Interviewer: Which surface of the target does the binder cover?

Designer: The target is an Lrp/AsnC family transcriptional regulator from the TACK group. The modelled site spans a helix, a short loop and the strand that follows, mixing charged and hydrophobic side chains. Every structure and outcome here is computed, with no binder made or measured.

Interviewer: The target sequence is: MYALTVKAYVLIQVTPGKTDEILEQLVKIQGVKQASPVTGRYDIIAYVEAESIADLGRIVTRSIRAISGVLSTETAVVISS

The starting nanobody, numbered sequentially along its chain, is: QVQLVESGGGLVQAGGSLRLSCGASGTISSIYFWGWYRQASGKQRELVASIFSYGTTDYADSVKGRFTISRDNAKNTVYLQMNSLKPEDTAVYYCKAVLDDRGIYNHYWGQGTQVTVSS

What does the first trial, F52E/I104T, do?

Designer: It is predicted to impair binding. The swaps put an acid in the binder's CDR2 and a small polar residue in CDR3, both replacing hydrophobic side chains. Neither the start nor this variant has a reliable placement on the target, so contacts cannot explain the result.

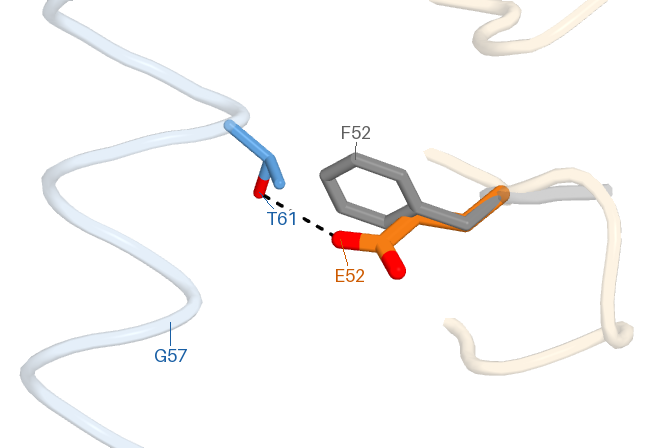
F52E near target G57 and T61, with the old binder laid onto the new pose, the old side chain gray, the new one orange and target residues blue. Throughout, dashed lines are the polar contacts of just the one model drawn; some don't hold up in repeat predictions, and the text doesn't count them.

Interviewer: What about G103Y, in CDR3?

Designer: The result is a predicted loss. A bulky ring replaces flexible glycine, but the binder's position remains uncertain, leaving the cause open.

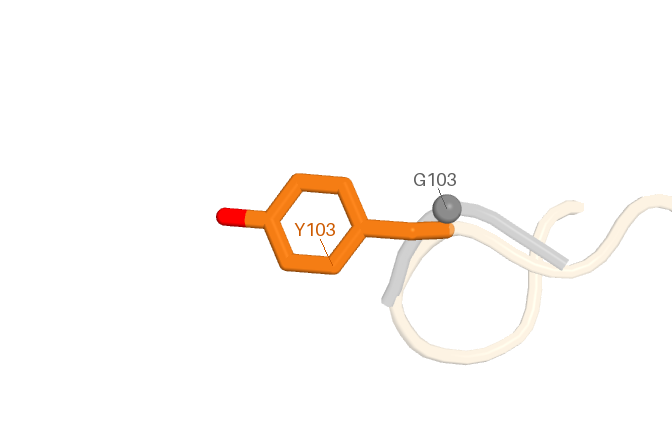
G103Y, with no target residue close enough to draw.

Interviewer: And V98I/I104T in the same loop?

Designer: That pair is also predicted to impair binding. One side chain grows and the other turns polar, with no trustworthy contacts to interpret. The start remains the best design so far.

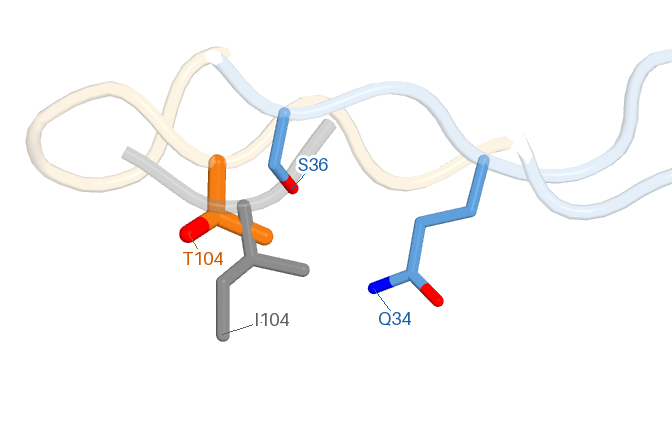
I104T with target Q34 and S36.

Interviewer: How does D58E fare, in CDR2?

Designer: It brings a large predicted gain. The binder now takes a defined position, with its E58 forming a salt bridge to K28 on the target helix. Glutamate has the same charge as aspartate but is one carbon longer, which plausibly lets it reach the lysine. This becomes the best design so far.

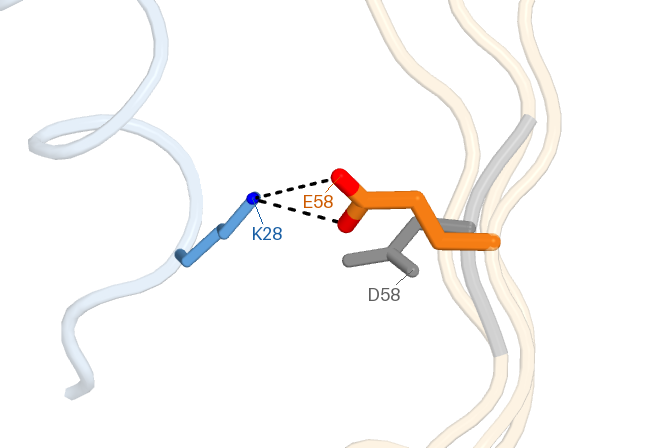
D58E with target K28.

Interviewer: On that design, what does V98Y do?

Designer: It is predicted to impair binding severely. The binder's V98 rests against target V27, a snug hydrophobic pairing. With tyrosine the placement becomes unreliable, perhaps because the ring is too big for the space.

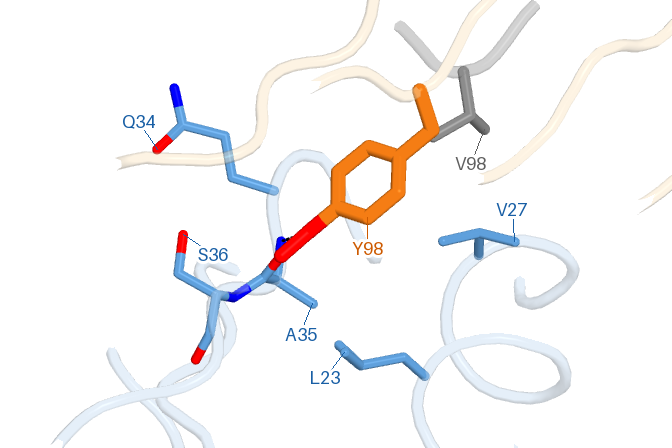
V98Y with target L23, V27, Q34, A35 and S36.

Interviewer: What happens with Y54T, in CDR2?

Designer: There is a predicted loss. The binder's Y54 hydrogen-bonds to E24 on the target helix, whereas threonine makes no lasting contact. It has a hydroxyl too, but is probably too short to deliver it.

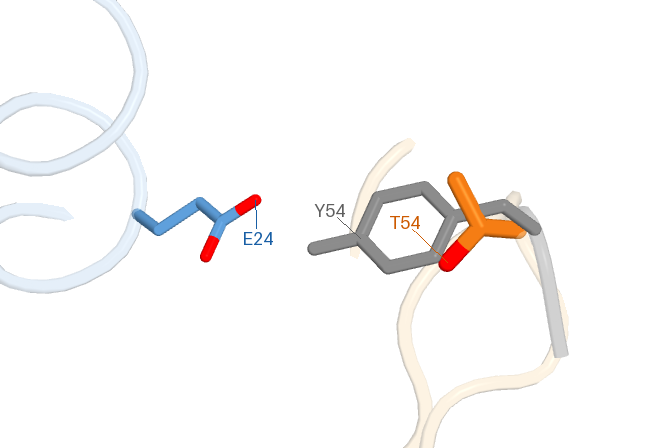
Y54T with target E24.

Interviewer: And F33V/Y105G?

Designer: The predicted loss is large. The binder's F33, in CDR1, lies against target V27 and K28. Its Y105, in CDR3, covers target L23, A35 and P37 and makes a backbone hydrogen bond with A35. Removing both rings leaves no dependable pose, though this trial cannot divide the blame.

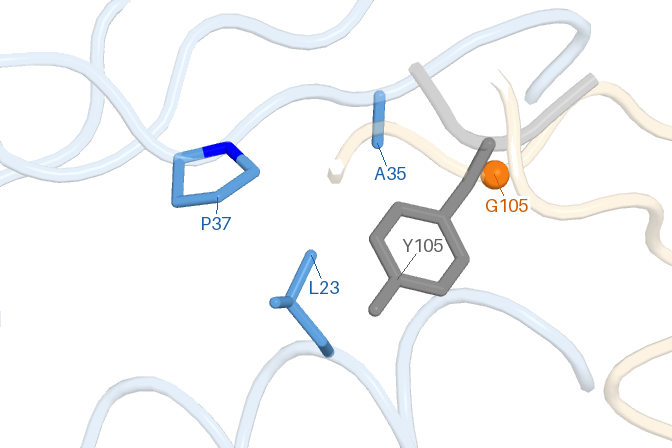
Y105G with target L23, A35 and P37, the variant laid onto the earlier design's pose.

Interviewer: What comes of V98M/G103D?

Designer: Together they are predicted to impair binding sharply. Beforehand, the binder's V98 touches target V27 and its G103 backbone hydrogen-bonds to target S36. Afterwards the placement is uncertain. Methionine may crowd the valine, or aspartate may restrict a loop shape that glycine allows.

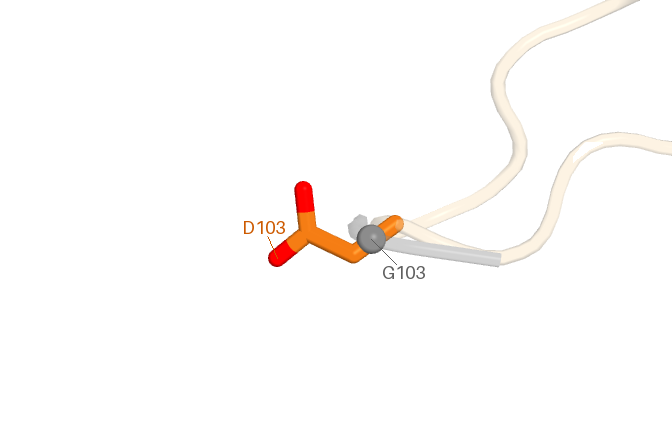
G103D, with no target residue near enough to appear.

Interviewer: What does F33W do by itself?

Designer: It is predicted to improve binding greatly. Tryptophan keeps the contact with target V27, although both it and the binder's F52 lose touch with target K28. The backbone of framework residue R45 gains a hydrogen bond to target Q30. The broader ring may seat the binder better, but these mixed changes do not fully explain the gain. D58E/F33W is now the best design so far.

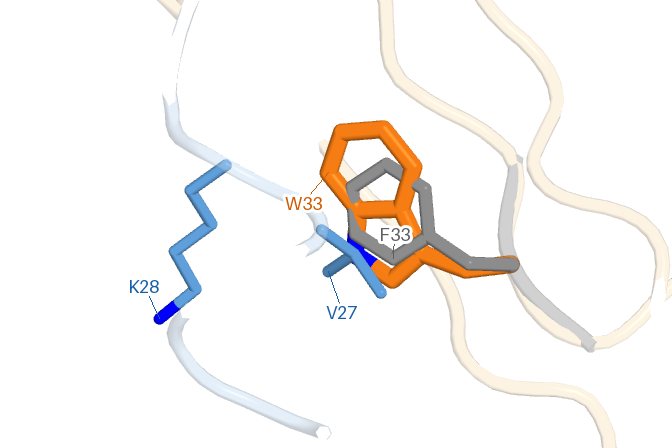
F33W with target V27 and K28.

Interviewer: And adding T56K/H107S?

Designer: That gives a predicted gain. Position 56, in CDR2, has no consistent target contact before or after. In CDR3, serine gives up histidine's close fit against target V27 and V32. It keeps the hydrogen bond to the V32 backbone, along with the backbone pairing and contact with target K33.

Elsewhere, the binder's W33 and F52 now meet target K28, and its Y54 leans against target E24. A smaller residue at 107 may let the binder settle closer, but neither swap is isolated. Both join the best design so far.

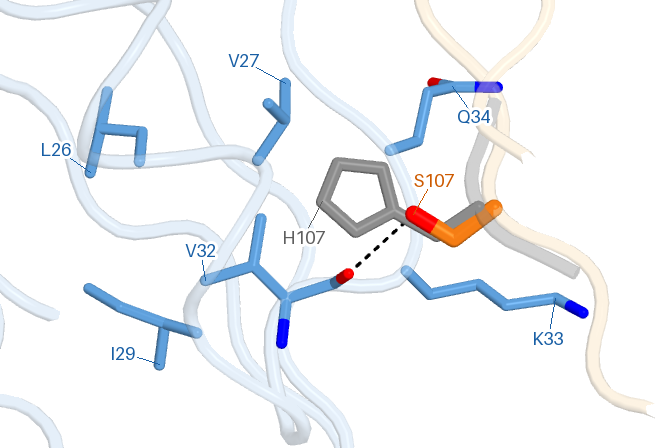
H107S with target L26, V27, I29, V32, K33 and Q34.

Interviewer: What about Y105F?

Designer: Predicted binding is essentially unchanged. Phenylalanine covers the same target residues, L23, A35 and P37, and retains the backbone bond with A35. The hydroxyl seems dispensable, but with no gain, tyrosine stays.

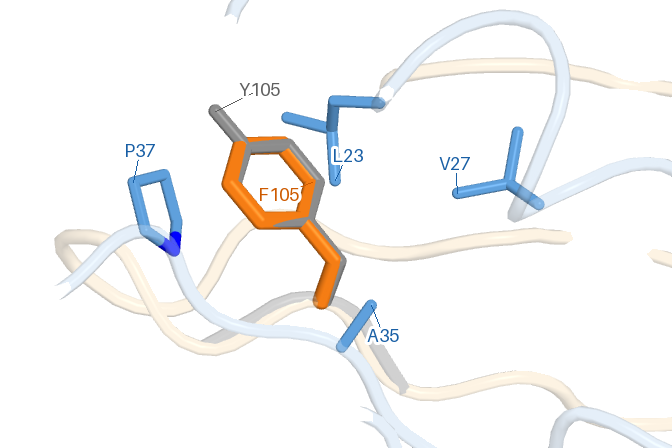
Y105F with target L23, V27, A35 and P37.

Interviewer: And Y105I?

Designer: Here the predicted loss is large. Isoleucine still touches target A35 and bonds to its backbone, but no longer reaches L23 or P37. The binder's I104 also leaves target Q34, and new contacts from its N106 and S107 to the strand do not compensate. Hydrophobicity alone appears insufficient without the ring's breadth.

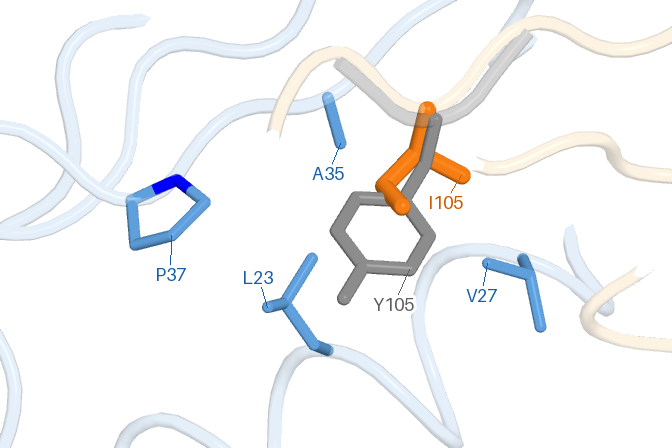
Y105I with target L23, V27, A35 and P37.

Interviewer: How does F52Y/S107Q turn out?

Designer: It is predicted to impair binding badly. The binder's F52 sits against target E24 and K28, while its S107 bonds to the backbone at target V32 and K33. With both enlarged, the binder has no reliable position. Crowding at either site is possible.

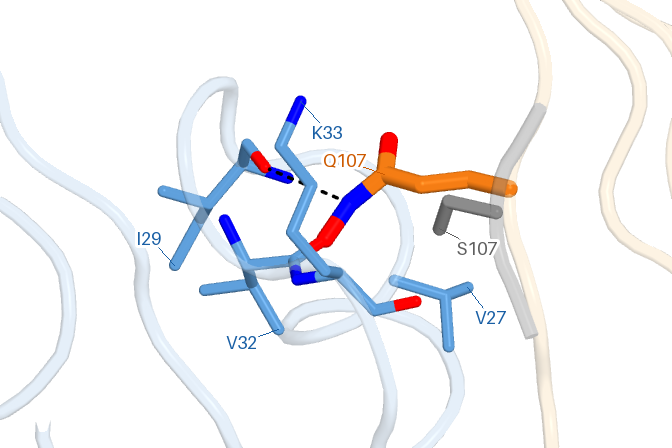
S107Q with target V27, I29, V32 and K33.

Interviewer: What about N106L/S107A?

Designer: The pair makes no real difference to predicted binding. Leucine trades asparagine's hydrogen bond to target Q34 for a nonpolar contact with it. Alanine loses serine's bond to the target V32 backbone but keeps the backbone pairing and contact with K33. Those side-chain bonds may be optional, or the swaps may offset each other. Neither is carried forward.

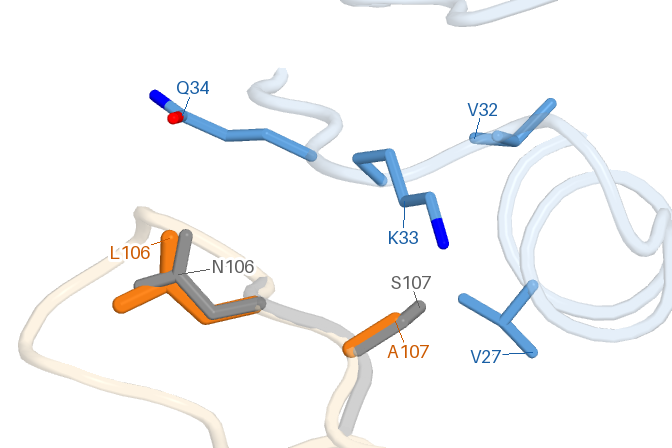
S107A and N106L with target V27, V32, K33 and Q34.

Interviewer: What does Y105Q do?

Designer: A large predicted loss follows. The backbone bond with target A35 survives, but the side-chain contacts with L23, A35 and P37 vanish, despite an added contact between the binder's N106 and target Q34. A flexible polar side chain seems a poor cover for this hydrophobic patch.

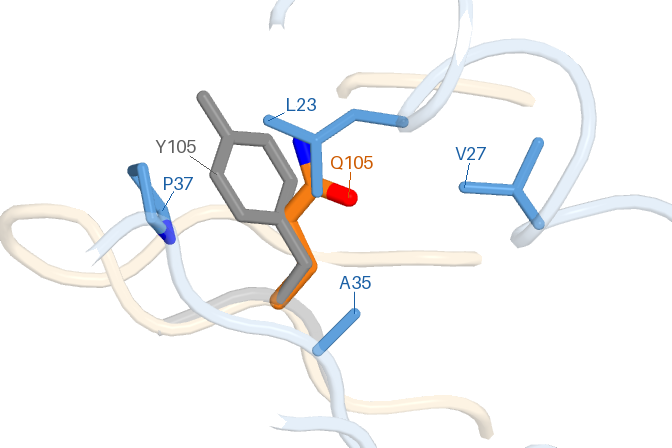
Y105Q with target L23, V27, A35 and P37.

Interviewer: And F52D?

Designer: It is predicted to impair binding heavily. A ring resting on target E24 and K28 gives way to a negative charge beside the negative E24. The binder's Y54 loses its hold on E24 and its L47 leaves K28, although its Y32 now touches E24. Repulsion and the missing ring probably both contribute.

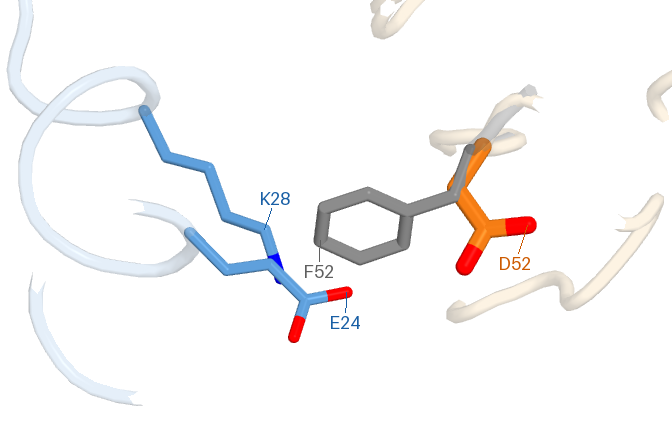
F52D with target E24 and K28.

Interviewer: What happens with F52N/E58R?

Designer: This is a large predicted loss too. Asparagine only grazes target E24, and arginine replaces the salt bridge with a positive charge beside target K28. Again the binder's L47 and Y54 lose their contacts, while its Y32 meets E24 and bonds to that residue's backbone. The echo of F52D suggests the ring matters, though the charge reversal could also account for the loss.

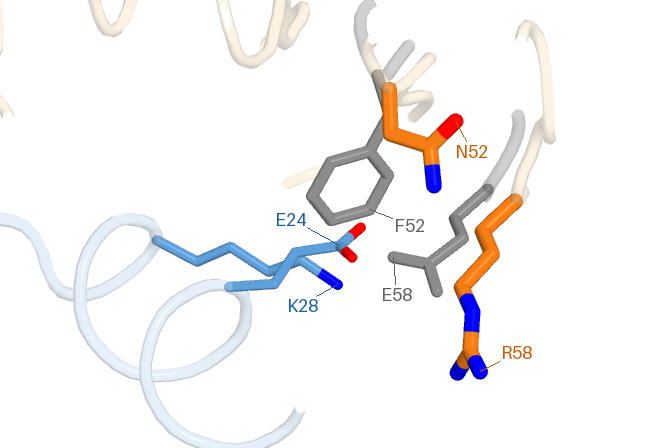
F52N and E58R with target E24 and K28.

Interviewer: And N106R?

Designer: Predicted binding stays about level. Arginine keeps the hydrogen bond to target Q34 and also lies along it. The position seems tolerant, and the swap is not kept.

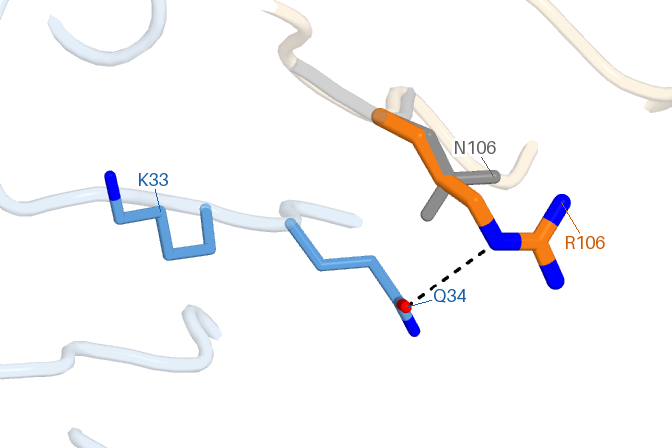
N106R with target K33 and Q34.

Interviewer: Which design is best overall?

Designer: The one carrying F33W/T56K/D58E/H107S. It shows a large predicted gain over the start, with a confidently modelled interface.

Its sequence is: QVQLVESGGGLVQAGGSLRLSCGASGTISSIYWWGWYRQASGKQRELVASIFSYGKTEYADSVKGRFTISRDNAKNTVYLQMNSLKPEDTAVYYCKAVLDDRGIYNSYWGQGTQVTVSS

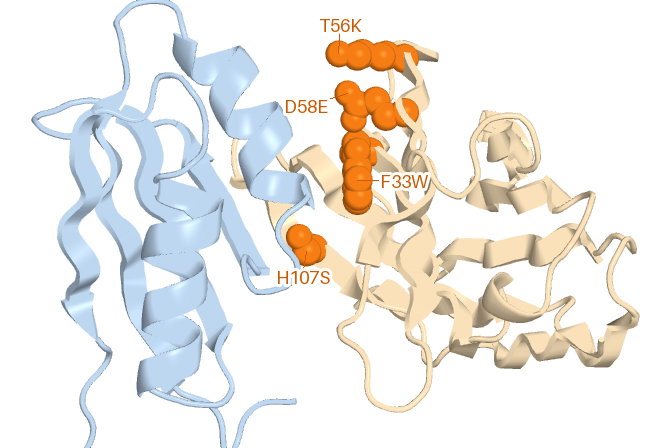
The whole final complex, with the target pale blue, the binder pale orange and side chains that differ from the start as orange spheres.

Interviewer: So what does this target want from a binder?

Designer: Along the helix, the predictions favor glutamate at binder position 58 to pair with target K28, and tryptophan at 33 and phenylalanine at 52 to lie against that lysine. They favor tyrosine at 54 to reach target E24, and compact valine at 98 against V27. The binder's Y32, Y37, L47 and K96 add contacts around target V27 to I29, and its R45 and W109 meet Q30, though no trial varies them.

Along the strand, they favor CDR3 backbone bonds to target K33, A35 and S36, with tyrosine or phenylalanine at binder position 105 covering target L23, A35 and P37. Glycine at 103 and serine at 107 fit this arrangement, while 106 accepts varied side chains.

They disfavor losing the rings at 52, 54 or 105, adding bulk at 98, and putting an acid beside target E24. A positive charge facing target K28 also looks unwise, although it appears only in a paired swap.